# Reading the interface of a minibinder against a DUF4124 domain-containing protein

The starting design is a 73-residue minibinder that rests its first helix, two strands and nearby loops against a DUF4124 domain-containing protein.

Target: MLSSLLTSALALALLAGPAPGWDGVYSYTQDGGRTAGGSPILVTWRLTLKGEACEFHGEGFQTLETFQCTAHATPQGLEVRFLRYPPPATGNRFGVEVYKPGAPLFTLSRLQGRVLTRWTGFVPDEGVARSPAPYLKKVK

Starting binder: MKYKVHINGRIRRTLSALFNANDEEVDQIIVDAIKEEGDTFTLENKKGVKFPMKATQYGDTLEIAIFLDGKEI

Here is the predicted structure of the unmutated complex.
Amino acid sequence: MLSSLLTSALALALLAGPAPGWDGVYSYTQDGGRTAGGSPILVTWRLTLKGEACEFHGEGFQTLETFQCTAHATPQGLEVRFLRYPPPATGNRFGVEVYKPGAPLFTLSRLQGRVLTRWTGFVPDEGVARSPAPYLKKVK
Amino acid sequence: MKYKVHINGRIRRTLSALFNANDEEVDQIIVDAIKEEGDTFTLENKKGVKFPMKATQYGDTLEIAIFLDGKEI
């Protein structure tokens, strides 16, 4: 009956920012082998998504990073953009502003049920490919 | 002489931002600091942000250790 009410409800849902189906926690462990001294070169990245809000955290070898970010639905999936360093910080652990508000970091998409990450403004290490691949995997 | 500077990508991005430098320029900044100060050196910008470092060479590769608050990270 009355398709206009259903159309209005669908239009409002389509205009709402991020897709709720992306909410959760995603993890990627970057394995760079070992230093000359035998120390493991391991960094674990975690993306936490809830609605439009997100946090991207990396911890491990030479790495302690936390970005507050925003998640934006796209026809291809989700774009994650830098929002700020967690207050009171205004830069990374060295006091340097590498990213500015609104800078793209990476995108998520799905292919045959798998989550793919395409690194854009953020790259976890030198030589990591920028083609979509299953870097971040949903863990919750 | 050309070296492969093996440094963490986040540190490289930080140095790129700090020195307004591309990847090759960052490598050259590191190589020049080693020439002037030896394998244990400190990069510093005009604002006094410091990156104490140690280089270890394997063939044509320089592996860079980074220190923060006196501790290797």
């Amino acid at each position: 009956m009355l398709s206009s009410l259903l159309t209005s409800a669908l239009a409002l849902a389509l205009l709402a920012g991020p897709a709720p189906g992306w909410d959760g926690v995603y993890s990627y462990t970057q394995d760079g082998g070992r230093t000359a001294g035998g120390s493991p070169i391991l960094v674990t990245w975690r993306l936490t998504l809830k609605g439009e809000a997100c946090e991207f955290h990396g911890e491990g070898f030479q790495t302690l990073e936390t970005f507050q970010c925003t998640a934006h639905a796209t026809p291809q999936g989700l774009e994650v953009r830098f929002l700020r360093y967690p207050p009171p910080a205004t830069g990374n652990r060295f006091g340097v502003e590498v990213y500015k508000p609104g800078a793209p970091l990476f995108t998520l998409s799905r292919l045959q049920g798998r989550v793919l990450t395409r690194w854009t403004g953020f790259v976890p290490d030198e030589g990591v490919a920028r083609s979509p691949a299953p870097y971040l995997k949903k863990v919750k | 002489m050309k070296y492969k500077v093996h440094i963490n990508g986040r540190i490289r991005r930080t140095l790129s931002a700090l020195f307004n430098a591309n990847d090759e320029e960052v490598d050259q900044i590191i190589v020049d600091a080693i020439k002037e100060e030896g394998d244990t050196f400190t990069l510093e910008n005009k604002k006094g942000v410091k990156f104490p470092m140690k280089a270890t060479q394997y063939g044509d590769t320089l592996e860079i250790a980074i220190f923060l608050d006196g501790k290797e990270i």

The binder's Ile11, Thr14, Phe51, Ile66, Leu68 and Ile73 gather around target Phe94, while its fourth strand runs past target Thr35, Ala36 and Gln62. Every structure and effect on binding here is computed, not measured.

## Variant 1

Q: Binder Ile7 grazes target Asp125 and Glu126, and binder Ile73 rests on target Arg93 and Phe94. How does I7H/I73S fare?

A: It greatly underperforms the start in silico. His7 stays peripheral, and Ser73 trades packing for a hydrogen bond to target Arg93, probably a poor exchange.

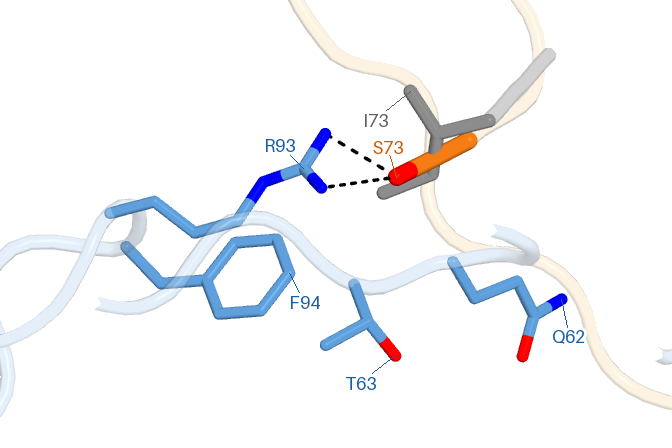
I73S near target Gln62, Thr63, Arg93 and Phe94, with the old side chain gray, the new orange and target residues blue. Only one of the repeated predictions is pictured each time, with dashes for its possible hydrogen bonds; the text follows the consensus of the predictions, so the two can differ.

## Variant 2

Q: Binder Glu63 lies against target Thr35 and Ala36, and binder Ile73 against target Arg93 and Phe94. What does E63Q/I73A do?

A: It is computed to be highly unfavorable. No reliable placement emerges, so contacts cannot explain the loss.

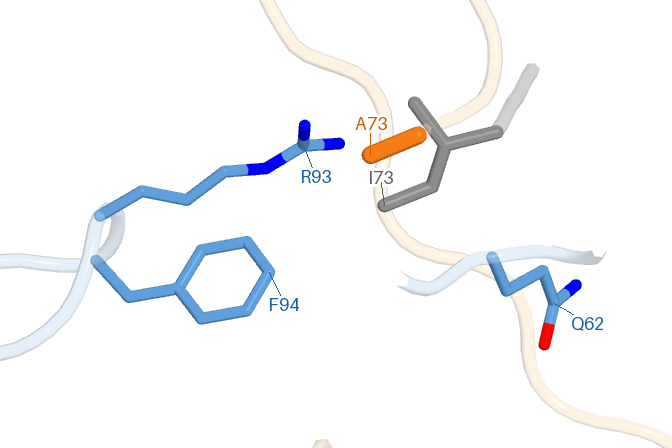
I73A beside target Gln62, Arg93 and Phe94.

## Variant 3

Q: Binder Ile11 and Ile73 both cover target Phe94. What follows from I11Q/I73S?

A: Affinity is expected to fall sharply. Both polar replacements only skim the target, and binder Asn8 loses its contacts. Thinner nonpolar cover may loosen the whole site.

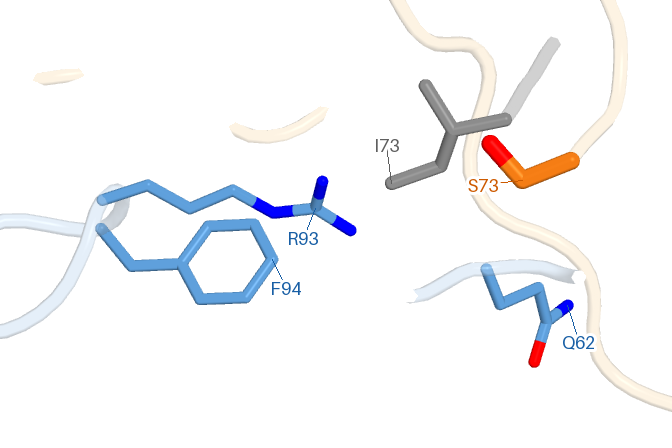
I73S with target Gln62, Arg93 and Phe94.

## Variant 4

Q: Binder Arg10 lies against target Trp45, Glu65 and Phe122, hydrogen-bonding to Thr63 and the Pro124 backbone. What happens when R10E reverses its charge?

A: The variant outperforms the start in silico and becomes the running best. Glu10 forms a salt bridge with target Arg93 and a hydrogen bond to the Leu64 backbone. Binder Arg13 now pairs with target Glu65, plausibly offsetting repulsion between the neighboring glutamates.

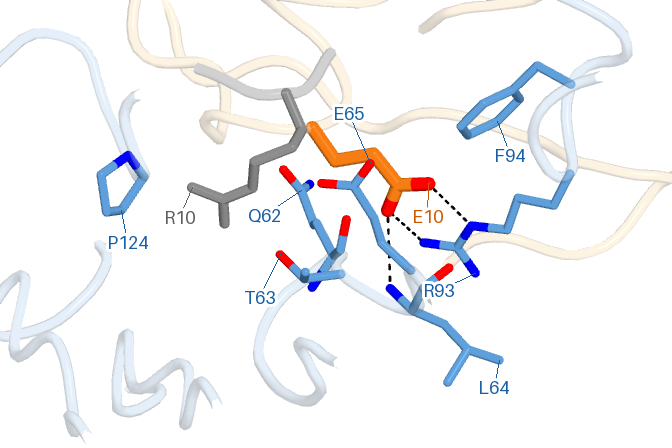
R10E among target Thr63, Leu64, Glu65, Arg93 and Pro124.

## Variant 5

Q: Binder Glu10 pairs with target Arg93, and binder Leu68 leans on that arginine and target Phe94. How does E10S/L68K compare?

A: It badly underperforms the running best in silico. Ser10 hydrogen-bonds to target Glu65, while Lys68 hardly reaches target Arg93. Losing both the salt bridge and nonpolar packing likely matters.

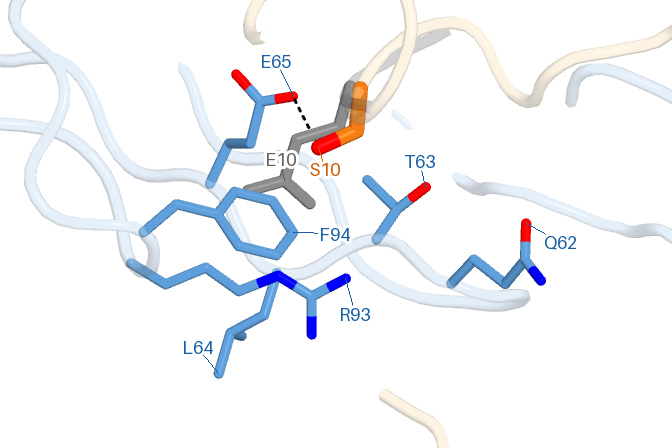
E10S near target Thr63, Glu65 and Arg93.

## Variant 6

Q: Binder Gly9 brushes target Pro124 and Asp125, and binder Phe51 meets target Phe94. What is the effect of G9I/F51D?

A: The pair is computed to be unfavorable. Ile9 gains packing along target Val123 to Glu126, but Asp51 nearly loses target Phe94, and binder Arg13 loses its salt bridge. A carboxylate probably suits that aromatic surface poorly, though either substitution could contribute.

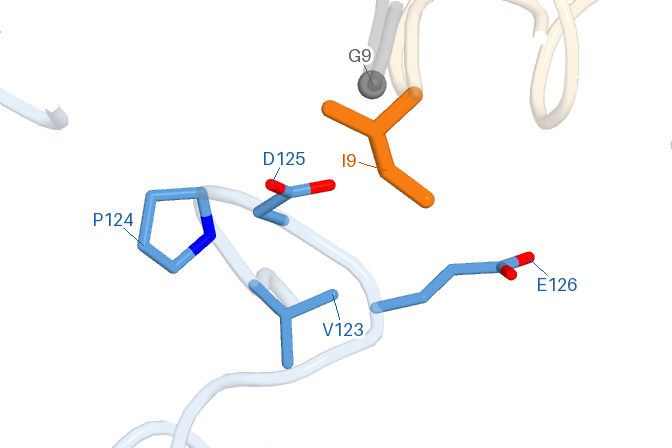
G9I alongside target Val123, Pro124, Asp125 and Glu126.

## Variant 7

Q: Binder Glu63 hydrogen-bonds to the target's Ala36 backbone, while binder Ile66 now only grazes target Gln62 and Phe94. What about E63K/I66F?

A: It is expected to reduce affinity. Phe66 settles against target Phe94, but binder Ile11 loses that contact, and Lys63 merely brushes target Arg34. The lost backbone bond may be part of the cost.

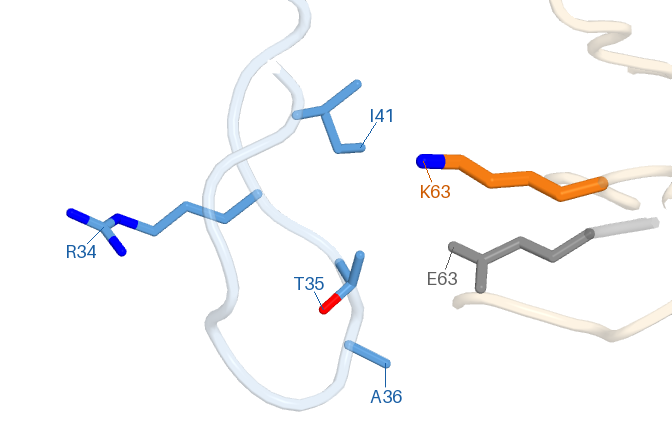
E63K near target Arg34, Thr35 and Ala36.

## Variant 8

Q: Binder Leu18 sits against target Val96. How does L18F fare?

A: It is computed to be neutral and is not kept. Phe18 makes little contact with that valine, while binder Ile66 replaces Ile11 against target Phe94, suggesting that gains and losses cancel.

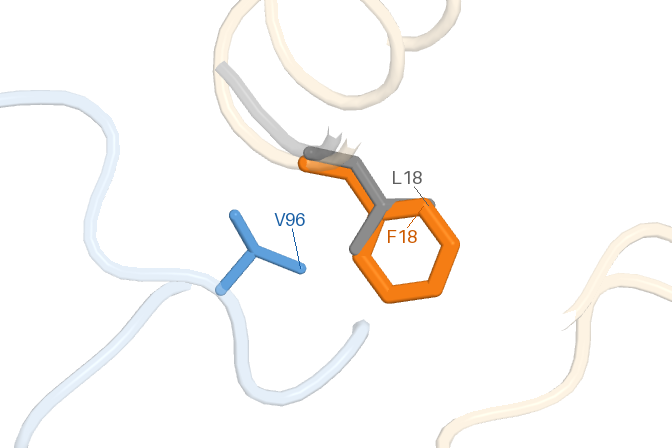
L18F beside target Val96.

## Variant 9

Q: Binder Arg12 pairs with target Glu126, and binder Thr14 hydrogen-bonds to target Asn92 while touching Phe94 and Val96. What does R12K/T14I do?

A: A large drop in affinity is expected. Lys12 preserves the salt bridge. Ile14 adds packing on target Val98 but lacks the bonding hydroxyl, and binder Glu10 loses target Arg93. Disruption of this polar network is the likelier cause.

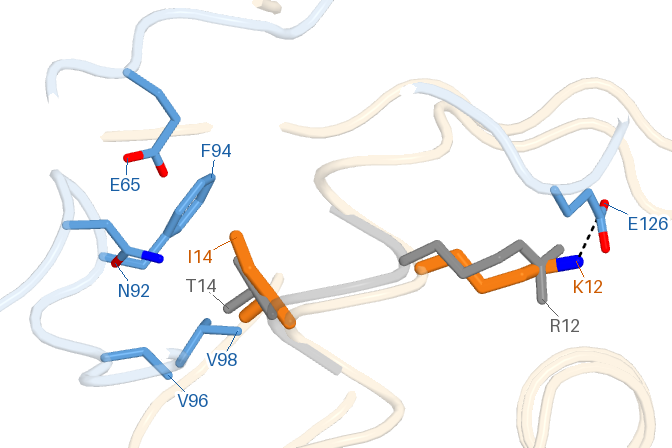
R12K/T14I with target Asn92, Phe94, Val96, Val98 and Glu126.

## Variant 10

Q: Binder His6 touches target Ile41, and binder Glu63 bonds to the target's Ala36 backbone. How does H6I/E63D compare?

A: It is computed to be favorable and becomes the running best. Ile6 makes only faint contact, but Asp63 hydrogen-bonds to the backbone of target Ala36 and Gly37, and binder Asn8 gains bonds to target Gln30 and Gln62. The shorter acid may fit this loop better, although neither substitution is tested alone.

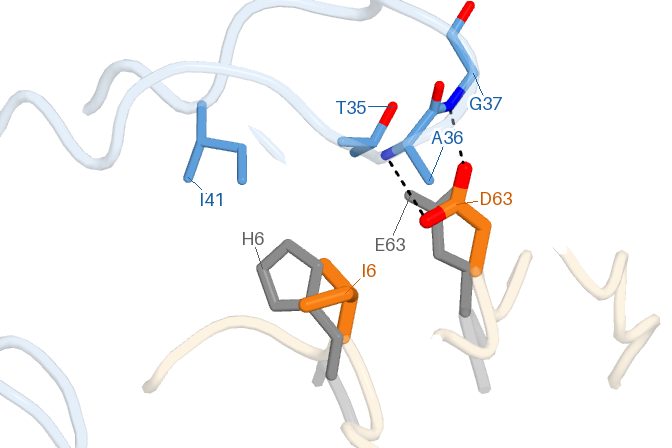
H6I/E63D near target Thr35, Ala36, Gly37 and Ile41.

## Variant 11

Q: Binder Glu10 and Thr14 make polar contacts with target Arg93 and Asn92, respectively. What follows from E10K/T14W?

A: In silico, it underperforms by a wide margin. Lys10 turns toward target Trp45 and Phe122, and Trp14 spreads over target Glu65, Asn92, Phe94 and Val98. The added bulk apparently cannot replace the lost salt bridge and hydrogen bond.

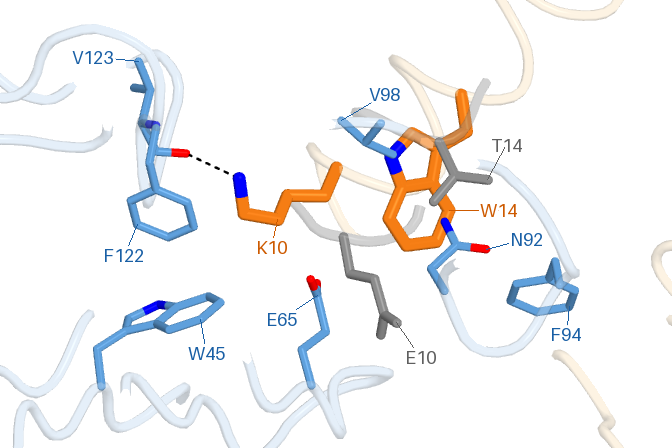
E10K/T14W among target Trp45, Asn92, Phe94 and Phe122.

## Variant 12

Q: Binder Asn8 hydrogen-bonds to target Gln30 and Phe61 through Thr63, and binder Arg12 pairs with target Glu126. What is the effect of N8E/R12G?

A: Reduced affinity is expected. Glu8 brings negative charge near target Asp125, and Gly12 has no lasting contact. Repulsion and the missing salt bridge could both contribute.

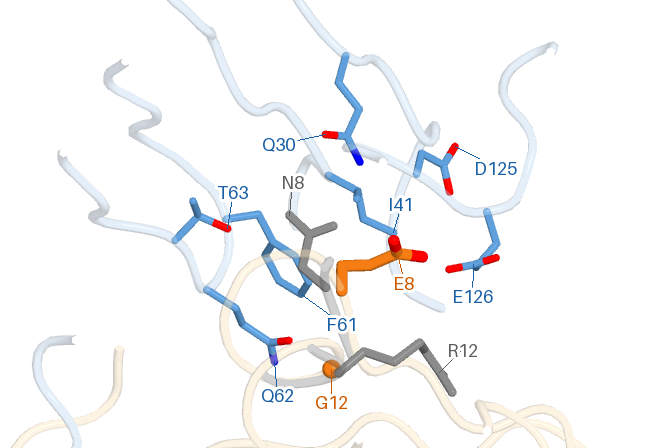
N8E/R12G with target Phe61, Gln62, Asp125 and Glu126.

## Variant 13

Q: Binder Ile6 skims target Thr35 and Ile41, and the binder's Gly9 backbone currently bonds to target Asp125. How does I6T/G9P fare?

A: It underperforms in silico. Thr6 remains marginal, while Pro9 has no backbone NH to donate, and binder Glu10 loses its bond to target Leu64. Proline plausibly disturbs the start of the helix.

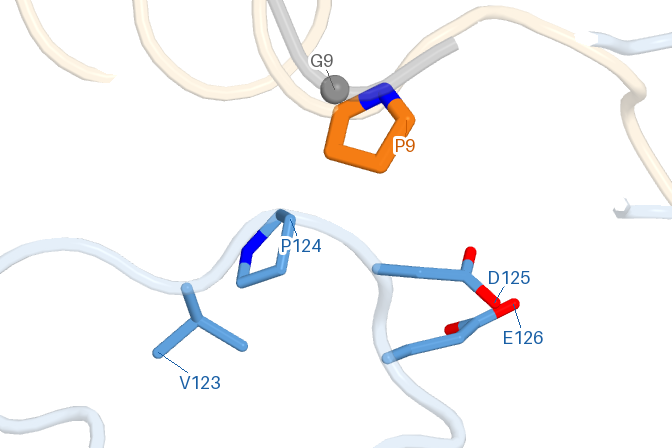
G9P beside target Val123, Pro124, Asp125 and Glu126.

## Variant 14

Q: Binder Phe51 rests on target Phe94. What does F51I do?

A: Expected affinity is essentially unchanged, and the running best stands. Ile51 keeps the contact and binder Ile66 joins it, so an aromatic ring seems unnecessary here.

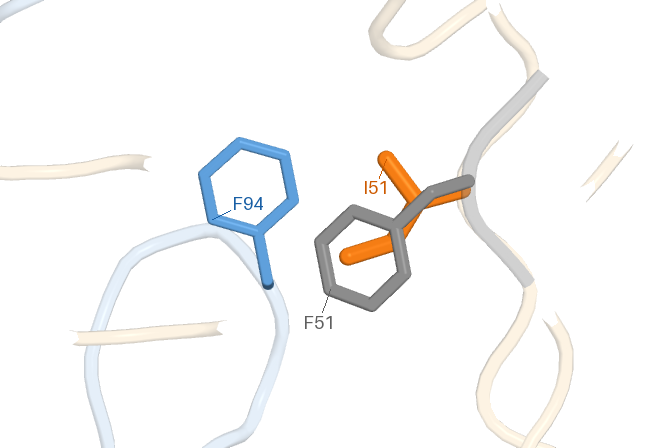
F51I next to target Phe94.

## Variant 15

Q: Binder Asn8 contacts target Gln30 and Phe61 through Thr63, and binder Phe51 meets target Phe94. What about N8S/F51I?

A: It outperforms the running best in silico, and both substitutions carry forward. Ser8 nestles against target Phe61 and Gln62, adding a bond to the latter's backbone, while Ile51 keeps its packing. Since F51I alone is neutral, serine's compact fit probably supplies the gain.

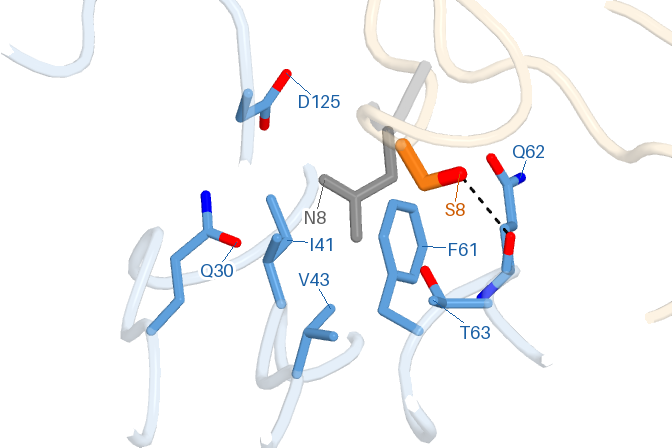
N8S among target Gln30, Phe61, Gln62 and Thr63.

## Variant 16

Q: Binder Thr14 bonds to target Asn92, and binder Asp63 to the backbone of target Ala36 and Gly37. How does T14L/D63Y compare?

A: It is computed to be neutral and is set aside. Leu14 still covers target Phe94 and Val96, and Tyr63 retains the bond to target Ala36. The bonds to target Asn92 and Gly37 thus appear dispensable here, so a missing hydroxyl alone is unlikely to explain variants 9 and 11.

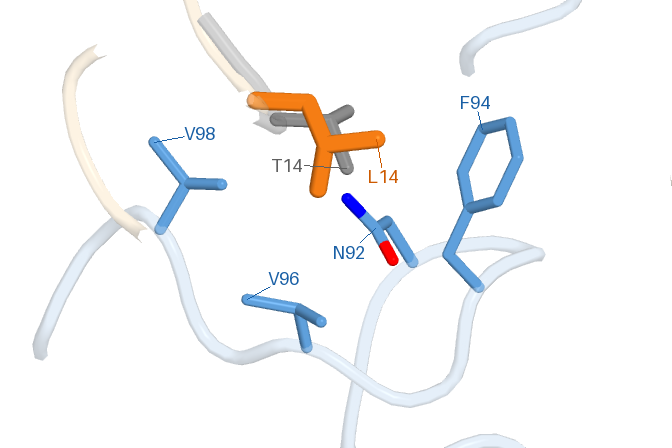
T14L near target Asn92, Phe94, Val96 and Val98.

## Variant 17

Q: Binder Gly9 lightly touches target Pro124 and Asp125, and binder Leu18 leans on target Val96. What follows from G9S/L18M?

A: It roughly matches the running best in silico and is not adopted. Ser9 bonds to the target's Pro124 backbone as binder Arg13 lets go of it, perhaps an even trade. Met18 preserves the valine contact.

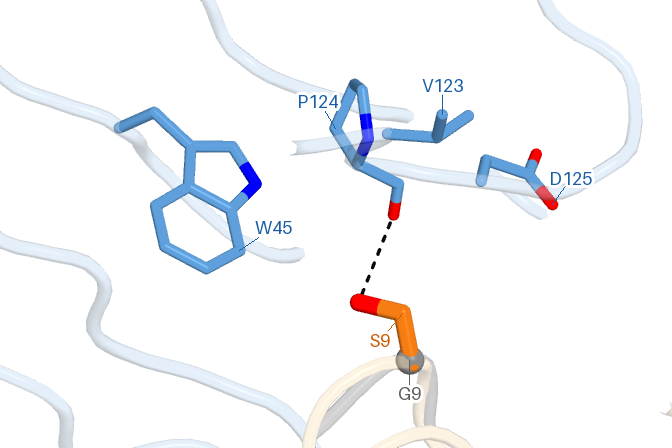
G9S with target Trp45, Val123, Pro124 and Asp125.

## What this target wants

The overall best is variant 15, which carries H6I/N8S/R10E/F51I/E63D and far outperforms the start in silico, with a confidently predicted interface.

Final binder: MKYKVIISGEIRRTLSALFNANDEEVDQIIVDAIKEEGDTFTLENKKGVKIPMKATQYGDTLDIAIFLDGKEI

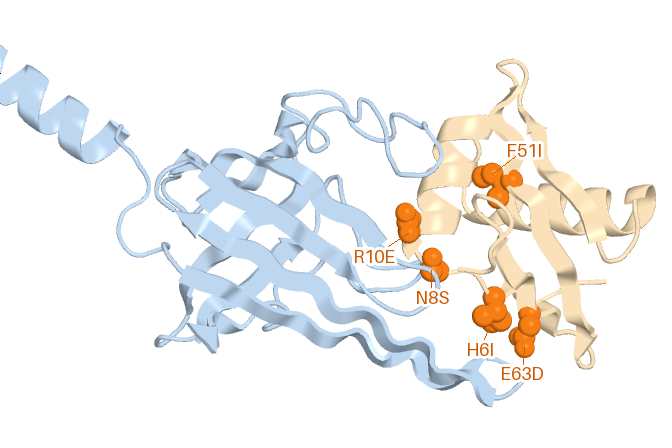
The final complex, with the target pale blue, the binder pale orange and side chains that differ from the start as orange spheres.

The predictions favor nonpolar side chains at binder positions 11, 51, 66, 68 and 73, surrounding target Phe94. They also favor complementary charges: binder Glu10, Arg12 and Arg13 opposite target Arg93, Glu126 and Glu65, respectively. Exposed target backbone suits short hydrogen-bonding groups, with binder Ser8 at target Gln62 and binder Asp63 at target Ala36 and Gly37.

Binder position 18 tolerates other hydrophobic residues, and leucine at 14 is tolerated together with tyrosine at 63. The predictions discourage polar replacements in the nonpolar cluster, changes that dislodge binder Glu10, an acid at 8, proline at 9 and lysine at 63. These cautions come from paired substitutions, so each individual cost remains an inference.